# A Nanobody Against a Leucine-Rich Repeat Protein: A Study in Single and Combined Edits

The target is a leucine-rich repeat domain-containing protein from Capnocytophaga.

Target sequence: MKKYVLNQERNTLLKWLDHSSNIVDMQKDTFLKDITIIGECAFLDCITLEEVILPNKLTTIKHGAFLGCQKLTKIHIPDSVTQWEFSAFLCCESLDFSTLPKRIIETKLNQTIDMPDFIERLLYERINF

Starting nanobody, numbered like the target sequentially along the chain shown: QVQLQESGGGLVQAGGSLRLSCAASGSFDFIDLMGWYRQAPGKEREFVATITPGGSTIYADSVKGRFTISRDNAKNTVYLQMNSLKPEDTAVYYCAVLVYFPDSDDGTPAYWGQGTQVTVSS

The two are predicted to dock like this:
């Protein structure tokens, strides 16, 4: 069974398909360890996901990437991440946001126009930092 | 591609109710977020509500407690039950969806309906 989808360049996780996973360790996967982008809504409604280990080359976490990951409690965001949307963690009800890197909590990255306006507008108004 | 068919708009007196529907069809694997926006004459389009495949909902503060969003995943259809309508709810209501295509390089692109008019008279 296919567990995920990458883009053609194999640098972006477009979608996580295995919704029975509790722990996703991207550093132990031959292709995921080298991605640089977690795509829009890639982990949308992964309601069993408790922990995700992001790859060390990751630079970008896009809108809604972990939207609705209700059981997610552990996410290590590597220092290589320089672009993120705080909307990525919306409806992550088990995630203690104070445990995220301070740079993410206190600021969001400047929004880029290359993201679909629809998803950003759906999510942005619910983030009041 | 994706076609969105909105229905359920119309004219209603203040305090009344309407139920909007939007059905998605086309060649896609599944639909992620579904939602509603509205645009009143002379104003910018504003967010109304969104719902995830798993049923988590987000509402604009102006409609909380009066509007209910729901979806039928088998029919790829989103609904907006609008109760206790006020003249300021008068607008064109647009459904919007994020859609997954198996061979897409662009993640989950967004699609918008053509809109349905809701008019609330006092």
């Amino acid at each position: 069974m296919k567990k995920y989808v990458l883009n053609q360049e194999r640098n972006t996780l477009l979608k996580w398909l295995d919704h029975s996973s509790n722990i996703v360790d991207m550093q132990k996967d031959t292709f995921l360890k080298d991605i640089t982008i977690i795509g829009e809504c890639a982990f949308l409604d992964c309601i069993t996901l408790e922990e995700v280990i992001l790859p060390n080359k990751l630079t970008t976490i896009k809108h809604g990437a972990f939207l609705g990951c209700q059981k997610l409690t552990k996410i290590h965001i590597p220092d290589s991440v320089t672009q993120w949307e705080f909307s990525a963690f919306l409806c992550c009800e088990s995630l203690d946001f104070s445990t995220l890197p301070k740079r993410i909590i206190e600021t969001k990255l400047n929004q880029t126009i290359d993201m679909p306006d629809f998803i950003e507008r759906l999510l942005y108004e619910r983030i009041n930092f | 591609q994706v076609q969105l068919q909105e229905s359920g708009g119309g004219l209603v007196q203040a305090g009344g109710s309407l139920r909007l529907s939007c059905a998605a069809s086309g060649s896609f694997d599944f639909i992620d977020l579904m939602g509603w926006y509205r645009q009143a004459p002379g104003k910018e389009r504003e967010f109304v509500a969104t719902i995830t495949p798993g049923g988590s909902t987000i509402y604009a503060d102006s409609v909380k407690g009066r509007f209910t969003i729901s979806r039928d995943n088998a029919k790829n259809t989103v609904y907006l039950q609008m109760n206790s309508l006020k003249p300021e709810d008068t607008a064109v209501y647009y459904c919007a969806v994020l859609v997954y295509f198996p061979d897409s390089d662009d993640g989950t692109p967004a699609y918008w309906g053509q809109g349905t008019q809701v008019t609330v008279s006092s």

Every structure and every outcome below was computed by a model that scores interfaces; none was measured in a laboratory.

Trial 1. The edit was tyrosine in place of Leu33, in the first binding loop (CDR1). Leu33 had packed against the target's Leu44 and Leu67, a purely hydrophobic contact. Relative to the running best, here the starting design, tyrosine made the nanobody a far poorer predicted binder of the target, and the edit was dropped. The new side chain could not be placed reliably. A likely reason is that tyrosine brought both extra bulk and a polar hydroxyl to a surface that had been matched by a compact, greasy side chain.

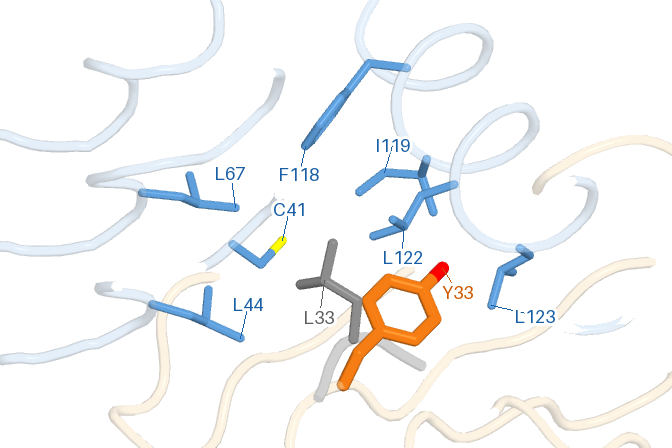
Close-up of tyrosine in place of Leu33 near the target's Cys41, Leu44 and Leu67, with the old side chain in gray, the new one in orange and the target's residues in blue. These views use one predicted model apiece and draw its polar contacts as dashes; the text follows the consensus of the predictions, so the two can differ.

Trial 2. The edit was threonine in place of Asp32, also in CDR1. Asp32 had formed a salt bridge with the target's Lys15 and rested against Leu44. The effect of threonine on target engagement was a predicted reduction relative to the running best, and Asp32 was kept. The model gave no dependable position for Thr32. Threonine carries no charge, so the probable cost was the loss of the ionic partner for Lys15.

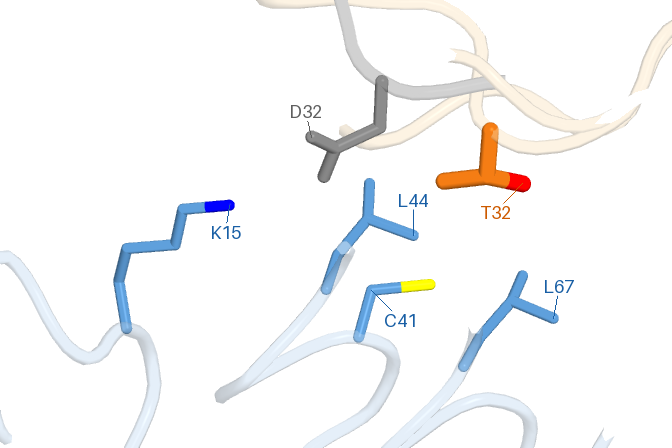
Close-up of threonine in place of Asp32, with the target's Lys15, Cys41, Leu44 and Leu67.

Trial 3. The edit was phenylalanine in place of Tyr100, in the third binding loop (CDR3). Tyr100 had packed on the target's Lys15. With phenylalanine taken on, the nanobody's engagement with the target was predicted to be enhanced, and the edit was carried forward. Phe100 kept the contact with Lys15, while the binder's Asp105 now packed on the target's Gln8. The two side chains differ only by a hydroxyl, which had made no hydrogen bond to the target in the model; shedding a polar group that earned nothing there may explain the gain.

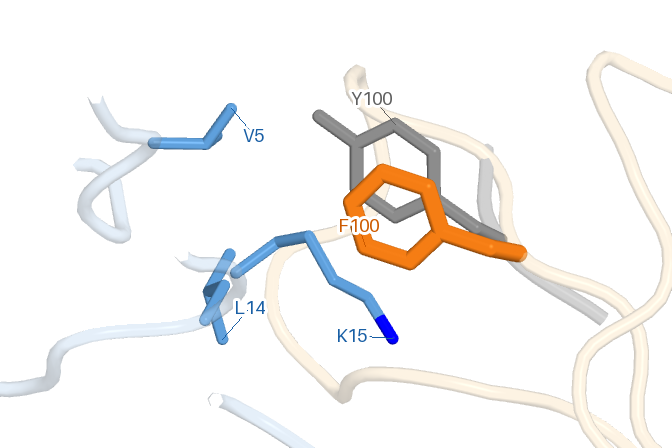
Close-up of phenylalanine in place of Tyr100, with the target's Val5, Leu14 and Lys15.

Trial 4. Three edits were made together: glutamate in place of Thr50 in the second binding loop (CDR2), and isoleucine in place of Leu98 and glutamate in place of Asp106, both in CDR3. Thr50 had packed on the target's Ile119, Leu98 had lightly touched Leu122 and Leu123, and Asp106 had lain near Arg126. When the three were put into the binder, its predicted affinity for the target fell steeply, and all were dropped. Glu50 and Ile98 made only slight contacts, Glu106 made none that lasted, and the side chain of the binder's Tyr37 lost its hydrogen bond to the backbone of Glu120. A charge placed beside hydrophobic Ile119 may have contributed, but the trial cannot say which edit did the harm.

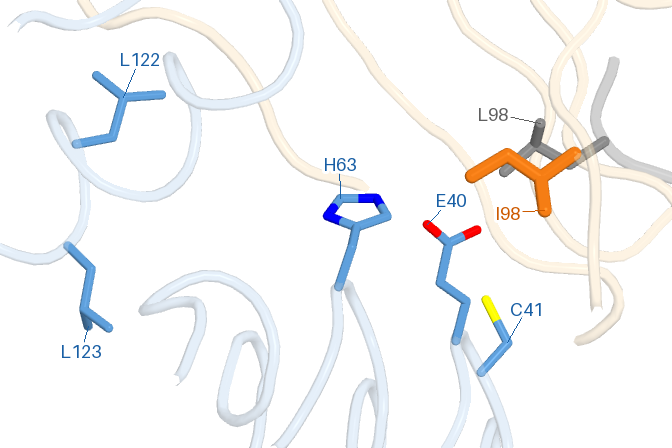
Close-up of isoleucine in place of Leu98, one of the three edits, with the target's Glu40, Cys41, His63, Leu122 and Leu123.

Trial 5. The edit was tyrosine in place of Pro109, in CDR3. Pro109 had only grazed the target's Arg126. Under tyrosine, binding to the target was predicted to be better, and the edit was carried forward. Yet Tyr109 touched Arg126 no more firmly than proline had, and contacts made elsewhere by the binder's Phe30 and Tyr37 disappeared. The modelled contacts do not explain this gain.

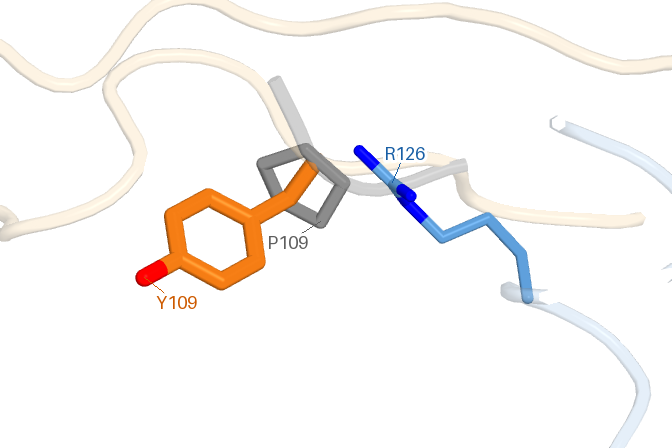
Close-up of tyrosine in place of Pro109, with the target's Arg126.

Trial 6. Three edits were made together: tryptophan in place of Asp32 in CDR1, and threonine in place of Gly107 and tryptophan in place of Thr108 in CDR3. Asp32 had its salt bridge with the target's Lys15 and packed on Cys41 and Leu44; Gly107 brushed Leu14; Thr108 made a hydrogen bond to Arg126 through its own backbone. Introduced into the binder, the trio gave a predicted affinity that was severely compromised, and none was kept. None of the three new residues could be positioned with confidence. Losing the negative charge opposite Lys15 is a plausible part of the cause, in keeping with the threonine trial at position 32, but the shares of the three edits cannot be separated.

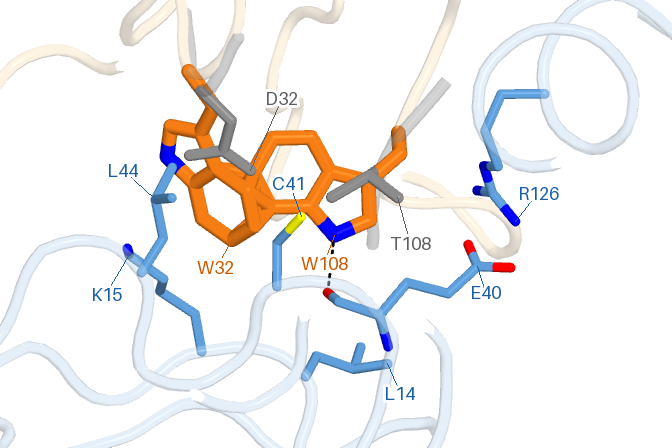
Close-up of tryptophan in place of Asp32 and of Thr108, with the target's Leu14, Lys15, Cys41, Leu44 and Arg126.

Trial 7. The edit was phenylalanine in place of Leu33, in CDR1. Leu33 now packed on the target's Cys41, Leu44, Leu67 and Phe118. Relative to the running best, phenylalanine made the nanobody a far poorer predicted binder of the target, and leucine stayed. Phe33 still met Cys41, Leu44 and Leu67, and it exchanged Phe118 for Met115 and Ile119, while neighboring binder residues shifted their contacts. As phenylalanine is hydrophobic too, the likelier problem is its size, which would also have counted against tyrosine here.

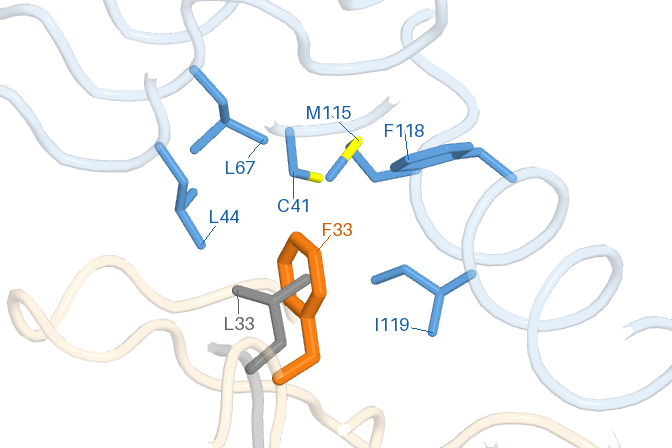
Close-up of phenylalanine in place of Leu33, with the target's Cys41, Leu44, Leu67, Met115, Phe118 and Ile119.

Trial 8. The edit was aspartate in place of Ala110, in CDR3. Ala110 had made no lasting contact with the target. The effect of aspartate on target engagement was predicted to be comparable to the running best, and the edit was not carried forward. Asp110 came just within reach of the target's Ile127, and two packing contacts elsewhere were lost. A residue with so little contact probably has little say in binding, even when it gains a charge.

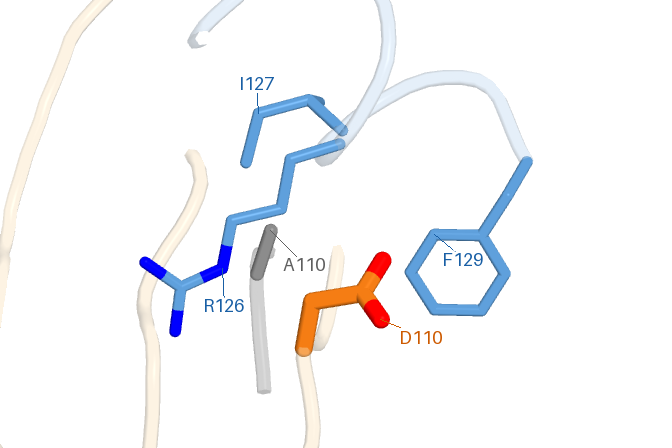
Close-up of aspartate in place of Ala110, with the target's Arg126, Ile127 and Phe129.

Trial 9. The edit was aspartate in place of Ser56, in CDR2. Ser56 had packed on the target's Cys91. With aspartate taken on, the nanobody's engagement with the target was predicted to be impaired, and serine stayed. Asp56 kept Cys91 and formed a hydrogen bond with Gln70, but it lay close to the target's Asp45 and Glu93, and the whole binder settled differently. Repulsion between like charges probably outweighed the hydrogen bond.

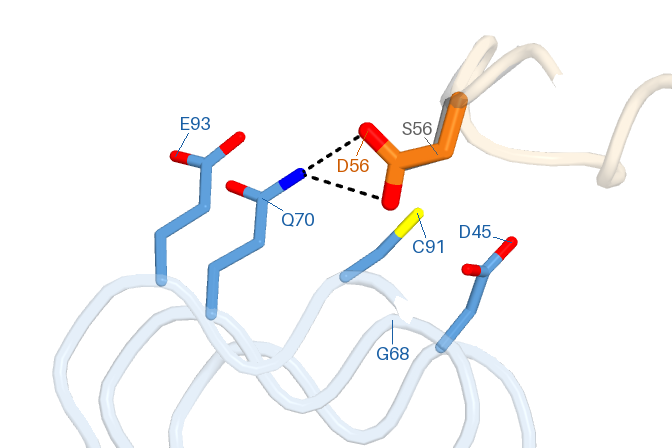
Close-up of aspartate in place of Ser56, with the target's Asp45, Gln70, Cys91 and Glu93.

Trial 10. The edit was isoleucine in place of Phe100, in CDR3. Phe100 had packed on the target's Val5, Leu14 and Lys15. When isoleucine was put into the binder, its predicted affinity for the target fell sharply, and phenylalanine stayed. Ile100 had no trustworthy placement. Isoleucine is hydrophobic but smaller and without a ring, so the site seems to need the broad, flat face of an aromatic side chain.

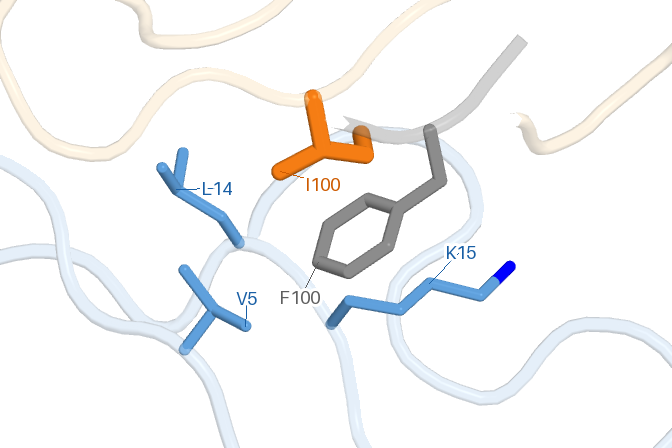
Close-up of isoleucine in place of Phe100, with the target's Val5, Leu14 and Lys15.

Trial 11. The edit was tyrosine in place of Leu98, in CDR3. Leu98 had packed on the target's Phe118 and Leu122. Under tyrosine, binding to the target was predicted to be worse, and leucine stayed. Tyr98 turned to His63 instead, the binder's placement shifted, and Leu33 and Tyr37 each lost a packing contact. The larger, more polar side chain probably could not replace leucine's hydrophobic contacts.

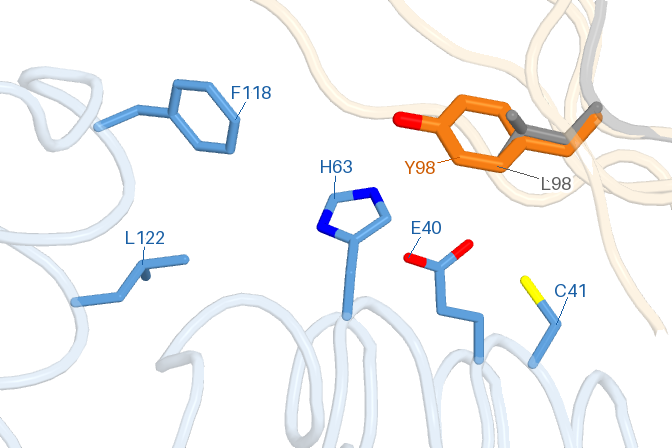
Close-up of tyrosine in place of Leu98, with the target's Glu40, Cys41, His63, Phe118 and Leu122.

Trial 12. Three edits were made together: alanine in place of Gly54 in CDR2, and lysine in place of Leu98 and asparagine in place of Asp105 in CDR3. Gly54 had made a hydrogen bond to the target's Asp45 through its backbone, Leu98 had packed on Phe118 and Leu122, and Asp105 had lightly touched Asn7, Gln8 and Leu14. Introduced into the binder, the trio gave a predicted affinity that was improved, and all three were carried forward. Ala54 kept the backbone hydrogen bond and also packed on Asp45; Lys98 formed a salt bridge with Glu40 and packed on Phe129; Asn105 formed a hydrogen bond with Asn7. The binder also shifted, bringing Tyr37 and Thr50 against the target's final residues. The new pairing of opposite charges is an attractive explanation, but no trial separates the three edits.

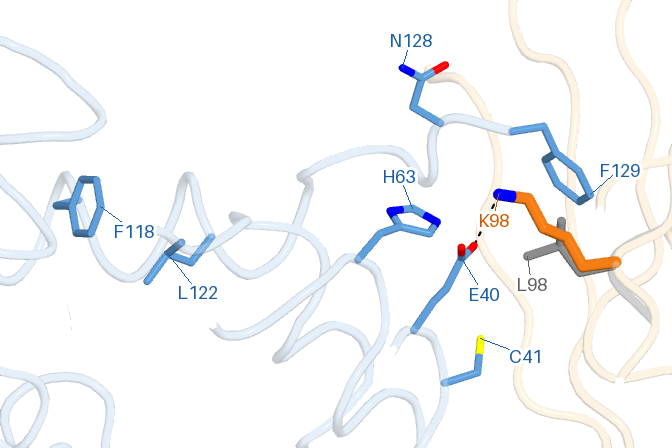
Close-up of lysine in place of Leu98, one of the three edits, with the target's Glu40, Phe118, Leu122 and Phe129.

Trial 13. The edit was serine in place of Thr52, in CDR2. Thr52 had packed on the target's Leu44 and Leu67 and formed a hydrogen bond with Asp45. Relative to the running best, serine made the nanobody an equivalent predicted binder of the target, and threonine stayed. Ser52 kept the hydrogen bond but lost the packing. The hydroxyl common to both residues probably matters more here than threonine's extra methyl group.

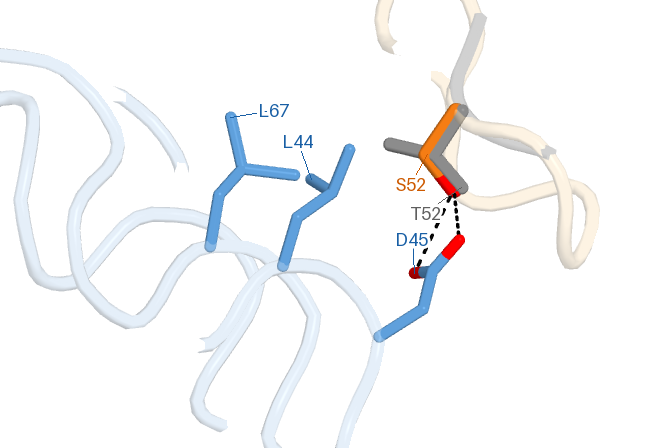
Close-up of serine in place of Thr52, with the target's Leu44, Asp45 and Leu67.

Trial 14. Three edits were made together: alanine in place of Ser56 in CDR2, and leucine in place of Phe100 and glycine in place of Ser104 in CDR3. Ser56 had formed a hydrogen bond with the target's Gln70 and packed on Cys91; Phe100 had packed on Val5, Leu14 and Lys15; Ser104 had skimmed Asn7 and Leu14. The effect of the trio on target engagement was a large predicted reduction relative to the running best, and none was kept. Ala56 held Cys91 without the hydrogen bond, Leu100 reached only Lys15, and Gly104 had no lasting contact. Loss of the aromatic ring is a likely contributor, as with isoleucine at position 100, though the edits were not tested apart.

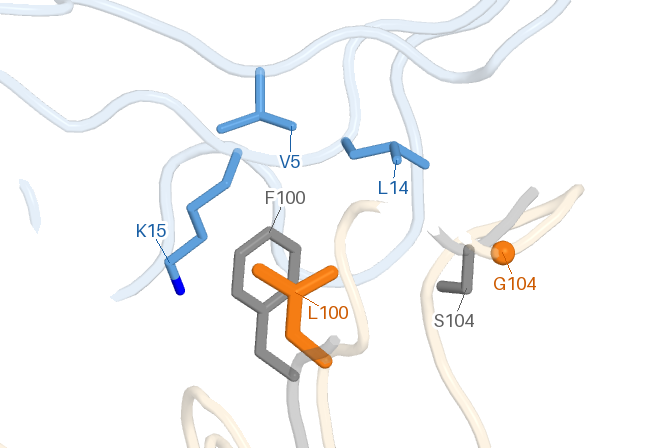
Close-up of leucine in place of Phe100 and glycine in place of Ser104, with the target's Val5, Leu14 and Lys15.

Trial 15. Three edits were made together: leucine in place of Phe30 in CDR1, tyrosine in place of Pro53 in CDR2, and glutamate in place of Asp106 in CDR3. Phe30 had no steady contact, Pro53 had packed on the target's Leu44, and Asp106 had lightly touched Leu14 and Lys62. With all three taken on, the nanobody's engagement with the target was predicted to be preserved, and they were not carried forward. Tyr53 exchanged its packing for a backbone hydrogen bond to Asp45, Leu30 stayed out of contact, and Glu106 still grazed Leu14. Elsewhere, the binder's Asp61 gained a salt bridge with Arg126, while Asp32 and Thr50 each lost a packing contact. Gains and losses may simply have balanced.

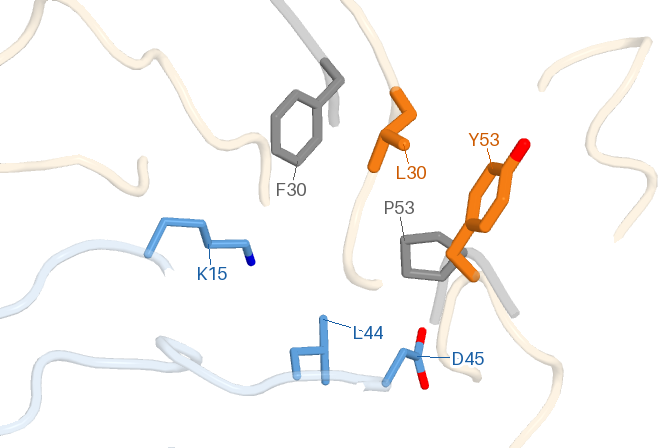
Close-up of leucine in place of Phe30 and tyrosine in place of Pro53, with the target's Lys15, Leu44 and Asp45.

The overall best was therefore the design reached in Trial 12, which differs from the start by alanine at 54, lysine at 98, phenylalanine at 100, asparagine at 105 and tyrosine at 109. It was predicted to bind far better than the starting design.

Final nanobody sequence: QVQLQESGGGLVQAGGSLRLSCAASGSFDFIDLMGWYRQAPGKEREFVATITPAGSTIYADSVKGRFTISRDNAKNTVYLQMNSLKPEDTAVYYCAVKVFFPDSNDGTYAYWGQGTQVTVSS

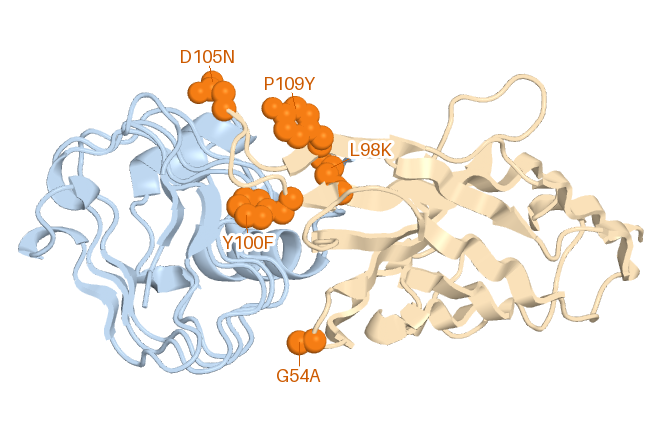
The whole final complex, with the target in pale blue, the binder in pale orange and the side chains that differ from the start as orange spheres.

## What this target wants from a binder

The predictions favor a binder that matches two charged points around a hydrophobic center. Position 32 should stay aspartate, facing the target's Lys15: threonine alone weakened predicted binding, and tryptophan failed in company. Position 33 wants leucine against Cys41, Leu44 and Leu67; both larger aromatic residues were strongly disfavored. Position 100 wants an aromatic ring without a hydroxyl, since phenylalanine surpassed tyrosine and isoleucine did badly.

At position 98, lysine facing Glu40 is promising, but it was tested only alongside alanine at 54 and asparagine at 105, so its own contribution is unproven. In CDR2, a small hydroxyl residue suits position 52, near Asp45, and serine suits position 56, near Gln70. Added negative charge is best avoided at 56, where Asp45 and Glu93 lie close.

Tyrosine at 109 was favored for reasons the contacts do not show. Position 110 tolerated aspartate, and the joint changes at 30, 53 and 106 were neutral, so these places appear to offer more freedom than the central contacts.